# Shaping a minibinder against a response regulator receiver domain

The target is a response regulator receiver domain protein from Bacteriovorax sp. BSW11_IV.

Target sequence: MRQGPALMKKIYFIERDRFLREFYEGFGKKYGVECYTDDSGIESTYIIKDMAPDVISLDVKTAIEVGLDEMMNVLNEEVISQIPVVLIQNPDEDLPEVLAKRAKKVLVRPLAIERLIDDLLE

The starting binder, 75 residues long: MKKLTPKEALKEIKKLIDQFDKGEIDAESAFTKINKLVFSIDDEELFKKGIRLFNKFSKKVPKFPYSTDYLDDDQ

The target's site combines a helical face, bearing the aromatic F19, F23 and F27 beside the charged E22 and K30, with a loop, R109 to A112, that leads into a helix at I113. The binder meets it with its second and third helices and its C-terminal tail. All structures and outcomes here are computed predictions, untested by experiment.

Each round makes substitutions in the best design so far, and they carry forward only if they improve on it.

## The binder's helices and the start of its tail

Round 1 combines E28I and S67T. Binder E28, in helix 2, rests against target F19, while S67 in the tail only grazes target R109, P110 and L111. The pair leaves the predicted hold on the target about as it was. The binder shifts, with I28 still on F19 and the T67 backbone hydrogen bonding to the backbone of target L111 and I113, for no clear net gain.

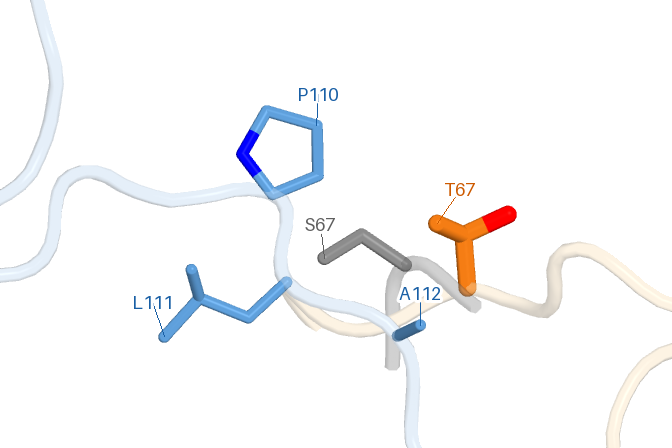
S67T near target P110, L111 and A112, with the old side chain in gray, the new one in orange and target residues in blue. In every panel, a dashed line is a polar contact in that particular model; the description keeps to bonds found in a majority of the models.

Round 2 makes F31I, replacing a helix 2 ring that lies against target F19. The binder is predicted to hold on far more loosely than the starting design, and cannot be placed reliably. The shorter, branched isoleucine probably cannot reproduce the contact between aromatic rings.

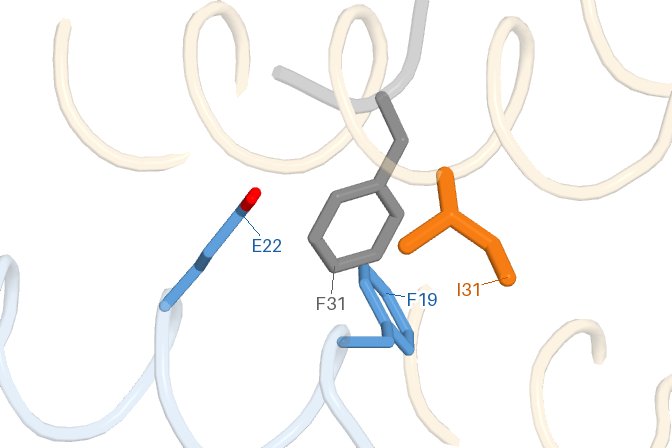
F31I beside target F19 and E22.

Round 3 pairs F54N with P65V. Binder F54, in helix 3, touches target F23, and P65 in the tail touches target D17 and L20. Predicted affinity declines steeply, and no dependable pose emerges. A polar amide against F23 or the loss of proline's rigidity could each be responsible.

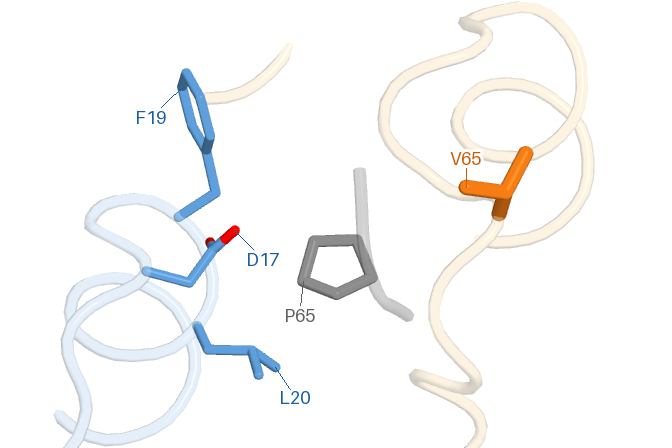
P65V, overlaid on the earlier pose, with target D17, F19 and L20.

Round 4 tries N35D, where the binder's asparagine hydrogen bonds to the backbone of target E22. Introducing it greatly decreases predicted affinity and leaves the binder's position uncertain. Asparagine can donate a hydrogen bond to a backbone carbonyl, whereas aspartate cannot and may also be repelled by E22.

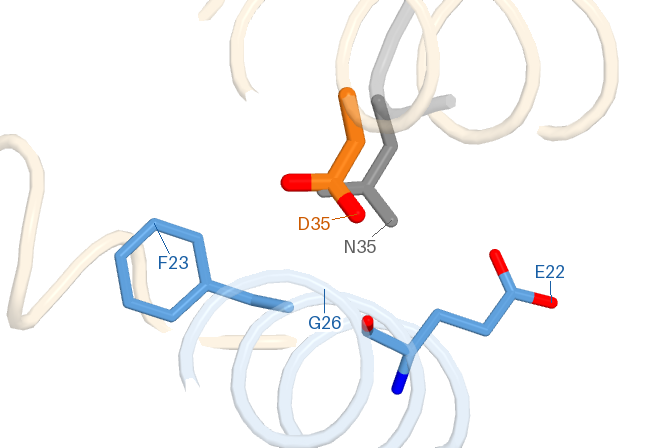
N35D, overlaid on the earlier pose, with target E22, F23 and G26.

Round 5 combines E28D, shortening the side chain on target F19, with Y66F, removing the hydroxyl from a tyrosine that just brushes target L20. Together they leave the predicted hold looser. With no trustworthy pose, contacts cannot explain the loss or assign it to either substitution. The starting design remains the best so far.

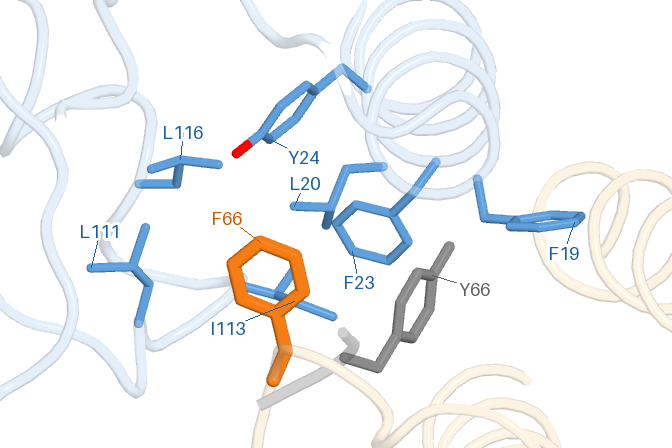
Y66F, overlaid on the earlier pose, with target F19, L20, F23, Y24, L111, I113 and L116.

## Around target F23

Round 6 makes D69L in the tail, where the aspartate lies against target P110. The binder is predicted to hold on more tightly, and this becomes the best design so far. L69 reaches target F23, L111 and I113. Binder Y70 gains contact with target P110 and a backbone hydrogen bond to I113, and binder L71 meets target E114. Leucine probably anchors the tail in a hydrophobic patch where a charge is costly to bury.

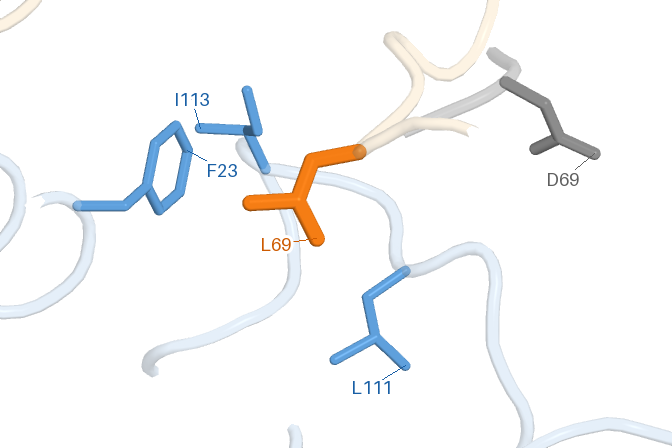
D69L with target F23, L111 and I113, the old binder overlaid on the new pose.

Round 7 joins T32S to L69D. Binder T32 hydrogen bonds to target E22, and L69 sits against target F23, L111 and I113. Predicted affinity declines sharply, with no reliable pose. Losing the leucine is a likely cause, but the starting design has a defined pose with D69, so T32S may contribute too.

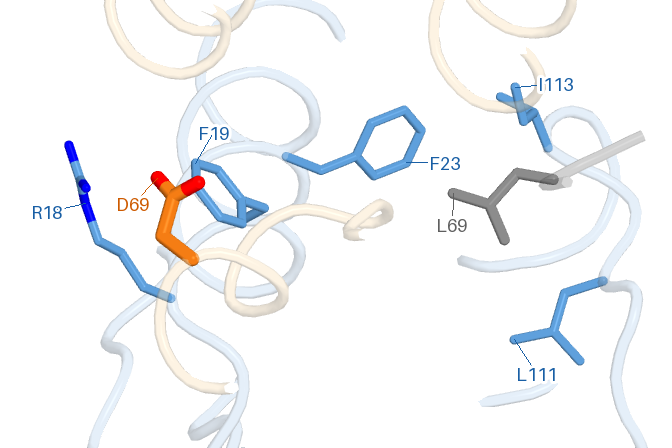
L69D, overlaid on the earlier pose, with target R18, F19, F23, L111 and I113.

Round 8 brings F54M and F64W, changing binder rings that touch target F23 and F19, respectively. Introducing them decreases predicted affinity. Both replacements keep their partners and binder E28 gains packing against target R18, but binder K63, P65 and D72 lose contact with target F19, L20 and R115, respectively. The bulkier tryptophan may displace the tail, though its effect cannot be separated from the methionine's.

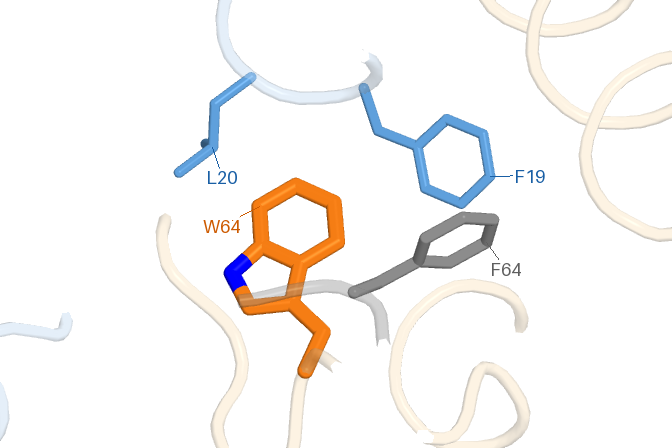
F64W with target F19 and L20, the old binder overlaid on the new pose.

Round 9 combines F39A and K63R. Binder F39, in helix 2, spans target F23, G26, F27 and K30, while K63 leans on target F19. The pair leaves the predicted hold far looser. Neither new residue keeps a stable contact, the binder shifts, and its T32 and N35 lose their hydrogen bonds to target E22. Alanine probably cannot fill the space over G26, although K63R may share the blame.

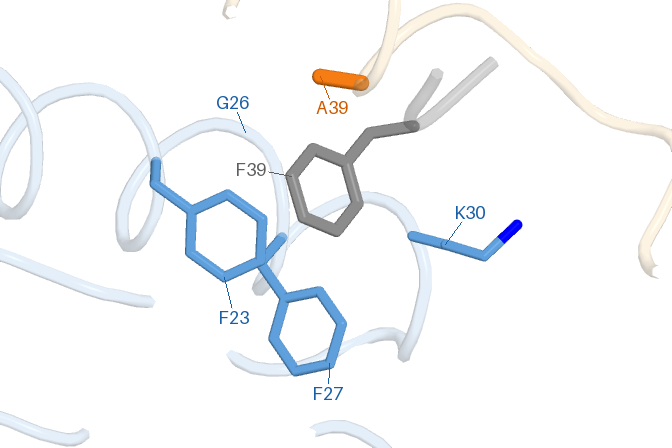
F39A facing target F23, G26, F27 and K30.

## The edges of the interface

Round 10 pairs E28D with Y70V. In the best design so far, E28 forms a salt bridge with target R18 and touches F19. Binder Y70 rests on target P110 and makes backbone hydrogen bonds with L111 and I113. After these substitutions, the binder is predicted to hold on far more tightly, and both carry forward alongside L69.

D28 and V70 keep the same partners, so the contacts do not explain the gain. Valine favors an extended backbone, which may suit pairing with the target's loop. E28D also appears in the weaker variant of round 5, but neither round isolates it.

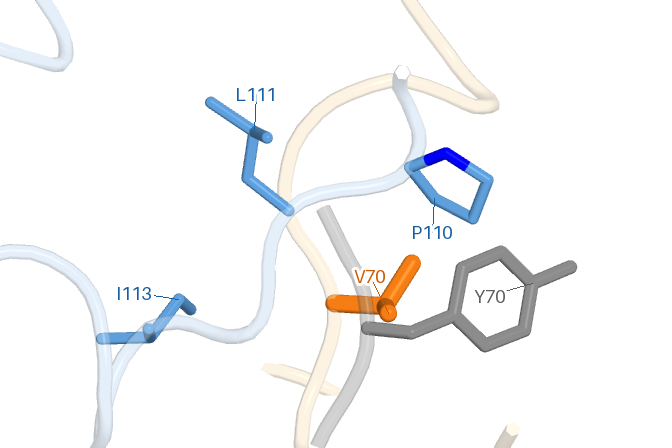
Y70V alongside target P110, L111 and I113.

Round 11 makes K59S at a helix 3 position with no lasting target contact. Predicted affinity holds about steady, so K59 stays. Serine does not engage the target either, which probably explains the indifference.

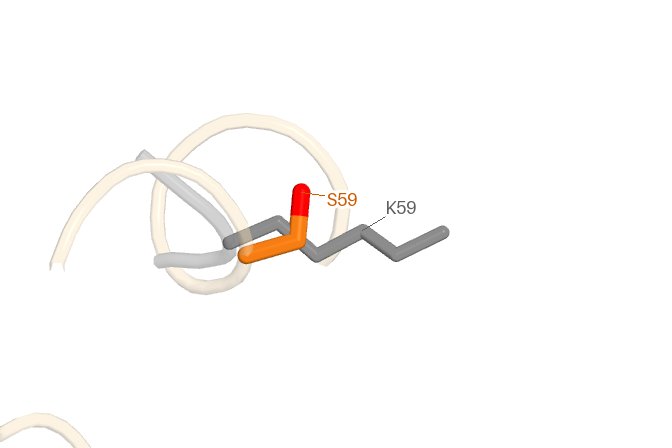
K59S, with no target residue near enough to be drawn.

Round 12 tries L71F, where the binder's leucine lies against target E114. Introducing the ring decreases predicted affinity. F71 settles on target I113 instead, and binder L69 loses a contact with target Y24 that it has in the best design so far. The larger side chain may nudge L69 out of place.

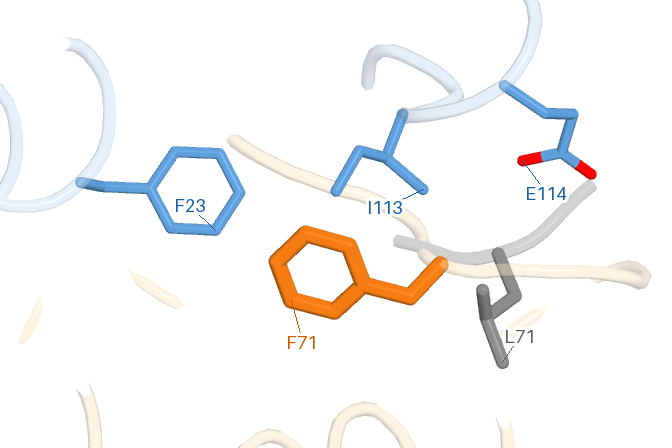
L71F near target F23, I113 and E114.

## The tail's path from target F19 to the loop

Round 13 makes F64M, exchanging a ring on target F19 for a flexible chain. This leaves the predicted hold far looser. M64 still reaches F19, but binder K63 no longer does. The tryptophan variant of round 8 loses that same contact, suggesting that phenylalanine's particular shape organizes this stretch of tail.

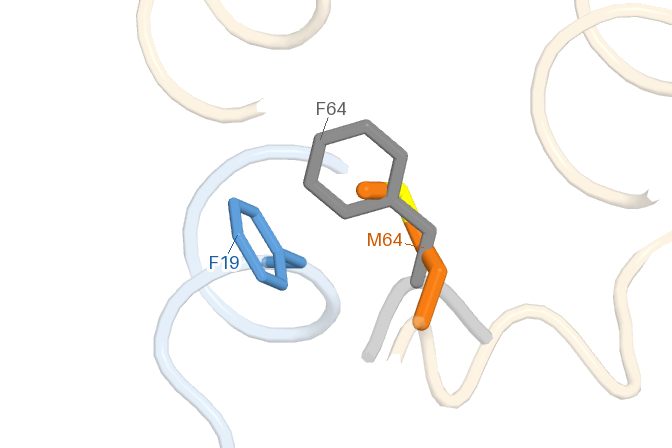
F64M against target F19.

Round 14 makes L69D alone, removing a leucine that now touches target F23, Y24 and L111. The binder is predicted to hold on far more loosely than the best design so far, and its placement becomes uncertain. This isolates position 69 and supports the inference that the patch needs a nonpolar partner, even with D28 and V70 present.

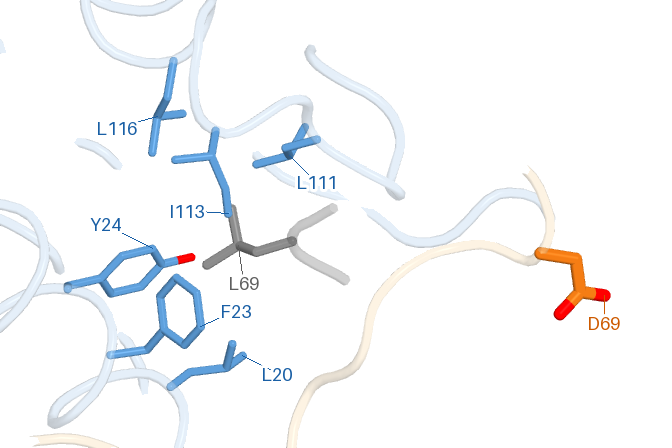
L69D, overlaid on the earlier pose, with target L20, F23, Y24, L111, I113 and L116.

Round 15 combines S67Y with L71F. Binder S67 skims target P110, and L71 contacts target E114. Predicted affinity declines. Y67 lies against P110 and F71 only grazes target I113, while binder T68 loses its packing against target R109 and L69 again parts from target Y24. Since L71F alone is also unfavorable, it may be enough to account for the result.

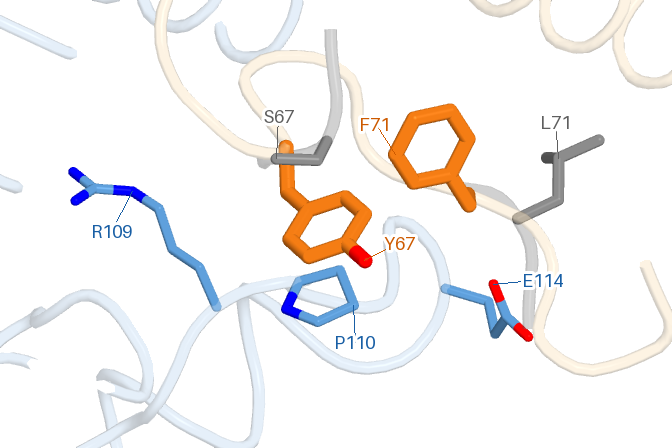
S67Y and L71F with target R109, P110 and E114.

Round 16 tries K63L, where the binder's lysine rests on target F19. Introducing leucine greatly decreases predicted affinity. L63 still touches F19, but target L20 trades binder P65 for F64, and binder L69 loses target Y24. Lysine's slender chain and terminal charge may suit F19 and the tail's shape. The arginine in round 9 loses this contact, so charge alone may not suffice, although F39A clouds that comparison.

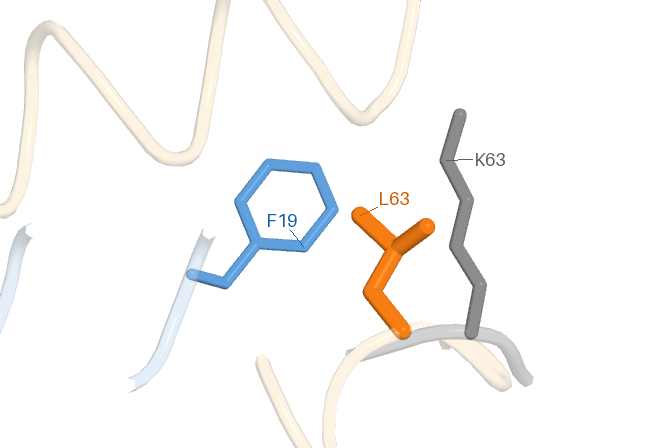
K63L against target F19.

Round 17 pairs L69F with Q75R. Binder L69 contacts target F23, Y24 and L111, and the terminal Q75 lightly brushes target P110, L111 and A112. The pair leaves the predicted hold about as it was and is not kept. F69 keeps leucine's partners and adds target L20, I113 and L116, while R75 touches A112 but sits near the like charge of target R115. Repulsion may offset better packing, or both substitutions may be neutral.

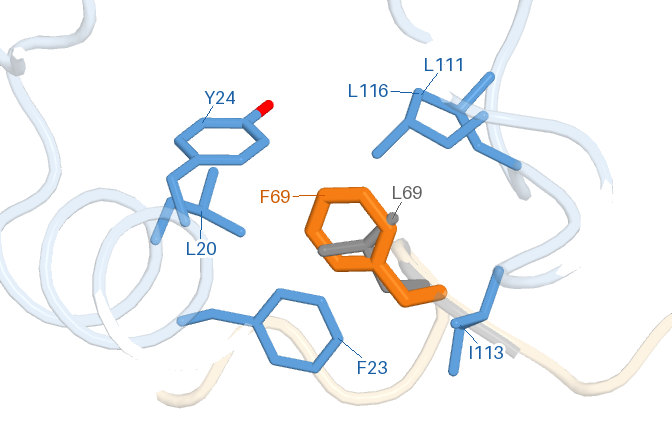
L69F among target L20, F23, Y24, L111, I113 and L116.

## What the target wants from a binder

The best design overall comes from round 10. It carries E28D, D69L and Y70V, has a confidently modelled interface, and is predicted to bind far more tightly than the start.

Final sequence: MKKLTPKEALKEIKKLIDQFDKGEIDADSAFTKINKLVFSIDDEELFKKGIRLFNKFSKKVPKFPYSTLVLDDDQ

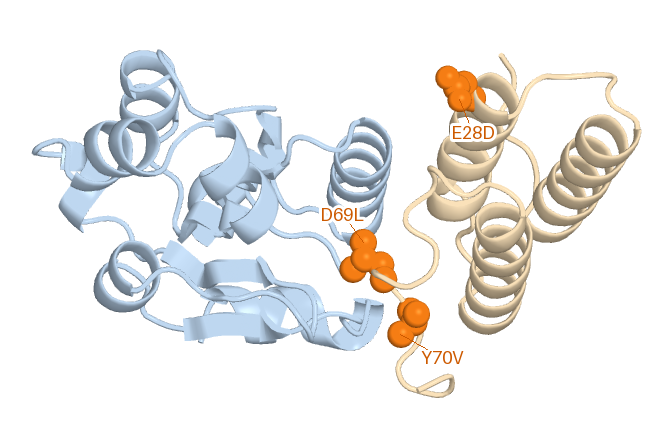
The final complex, with the target in pale blue, the binder in pale orange and the side chains changed from the start as orange spheres.

The predictions favor a hydrophobic side chain at binder position 69, against target F23, Y24 and L111. Leucine serves, phenylalanine appears tolerated, and aspartate is best avoided. Around it, the backbone of binder T68 and V70 pairs with the target's backbone at L111 and I113. Valine at 70 is favored together with aspartate at 28, which faces target R18.

Around target F19, the predictions favor phenylalanine at binder positions 31 and 64 and lysine at 63, and the hydrophobic replacements tried there fare poorly. At 35 they favor a neutral hydrogen bond donor over an acid. Binder F39 and F54 on target F23, T32 on target E22 and P65 on target L20 also look worth keeping, though each is changed only in combination. At 71, leucine is preferred to a bulkier ring, which appears to unsettle the anchor at 69.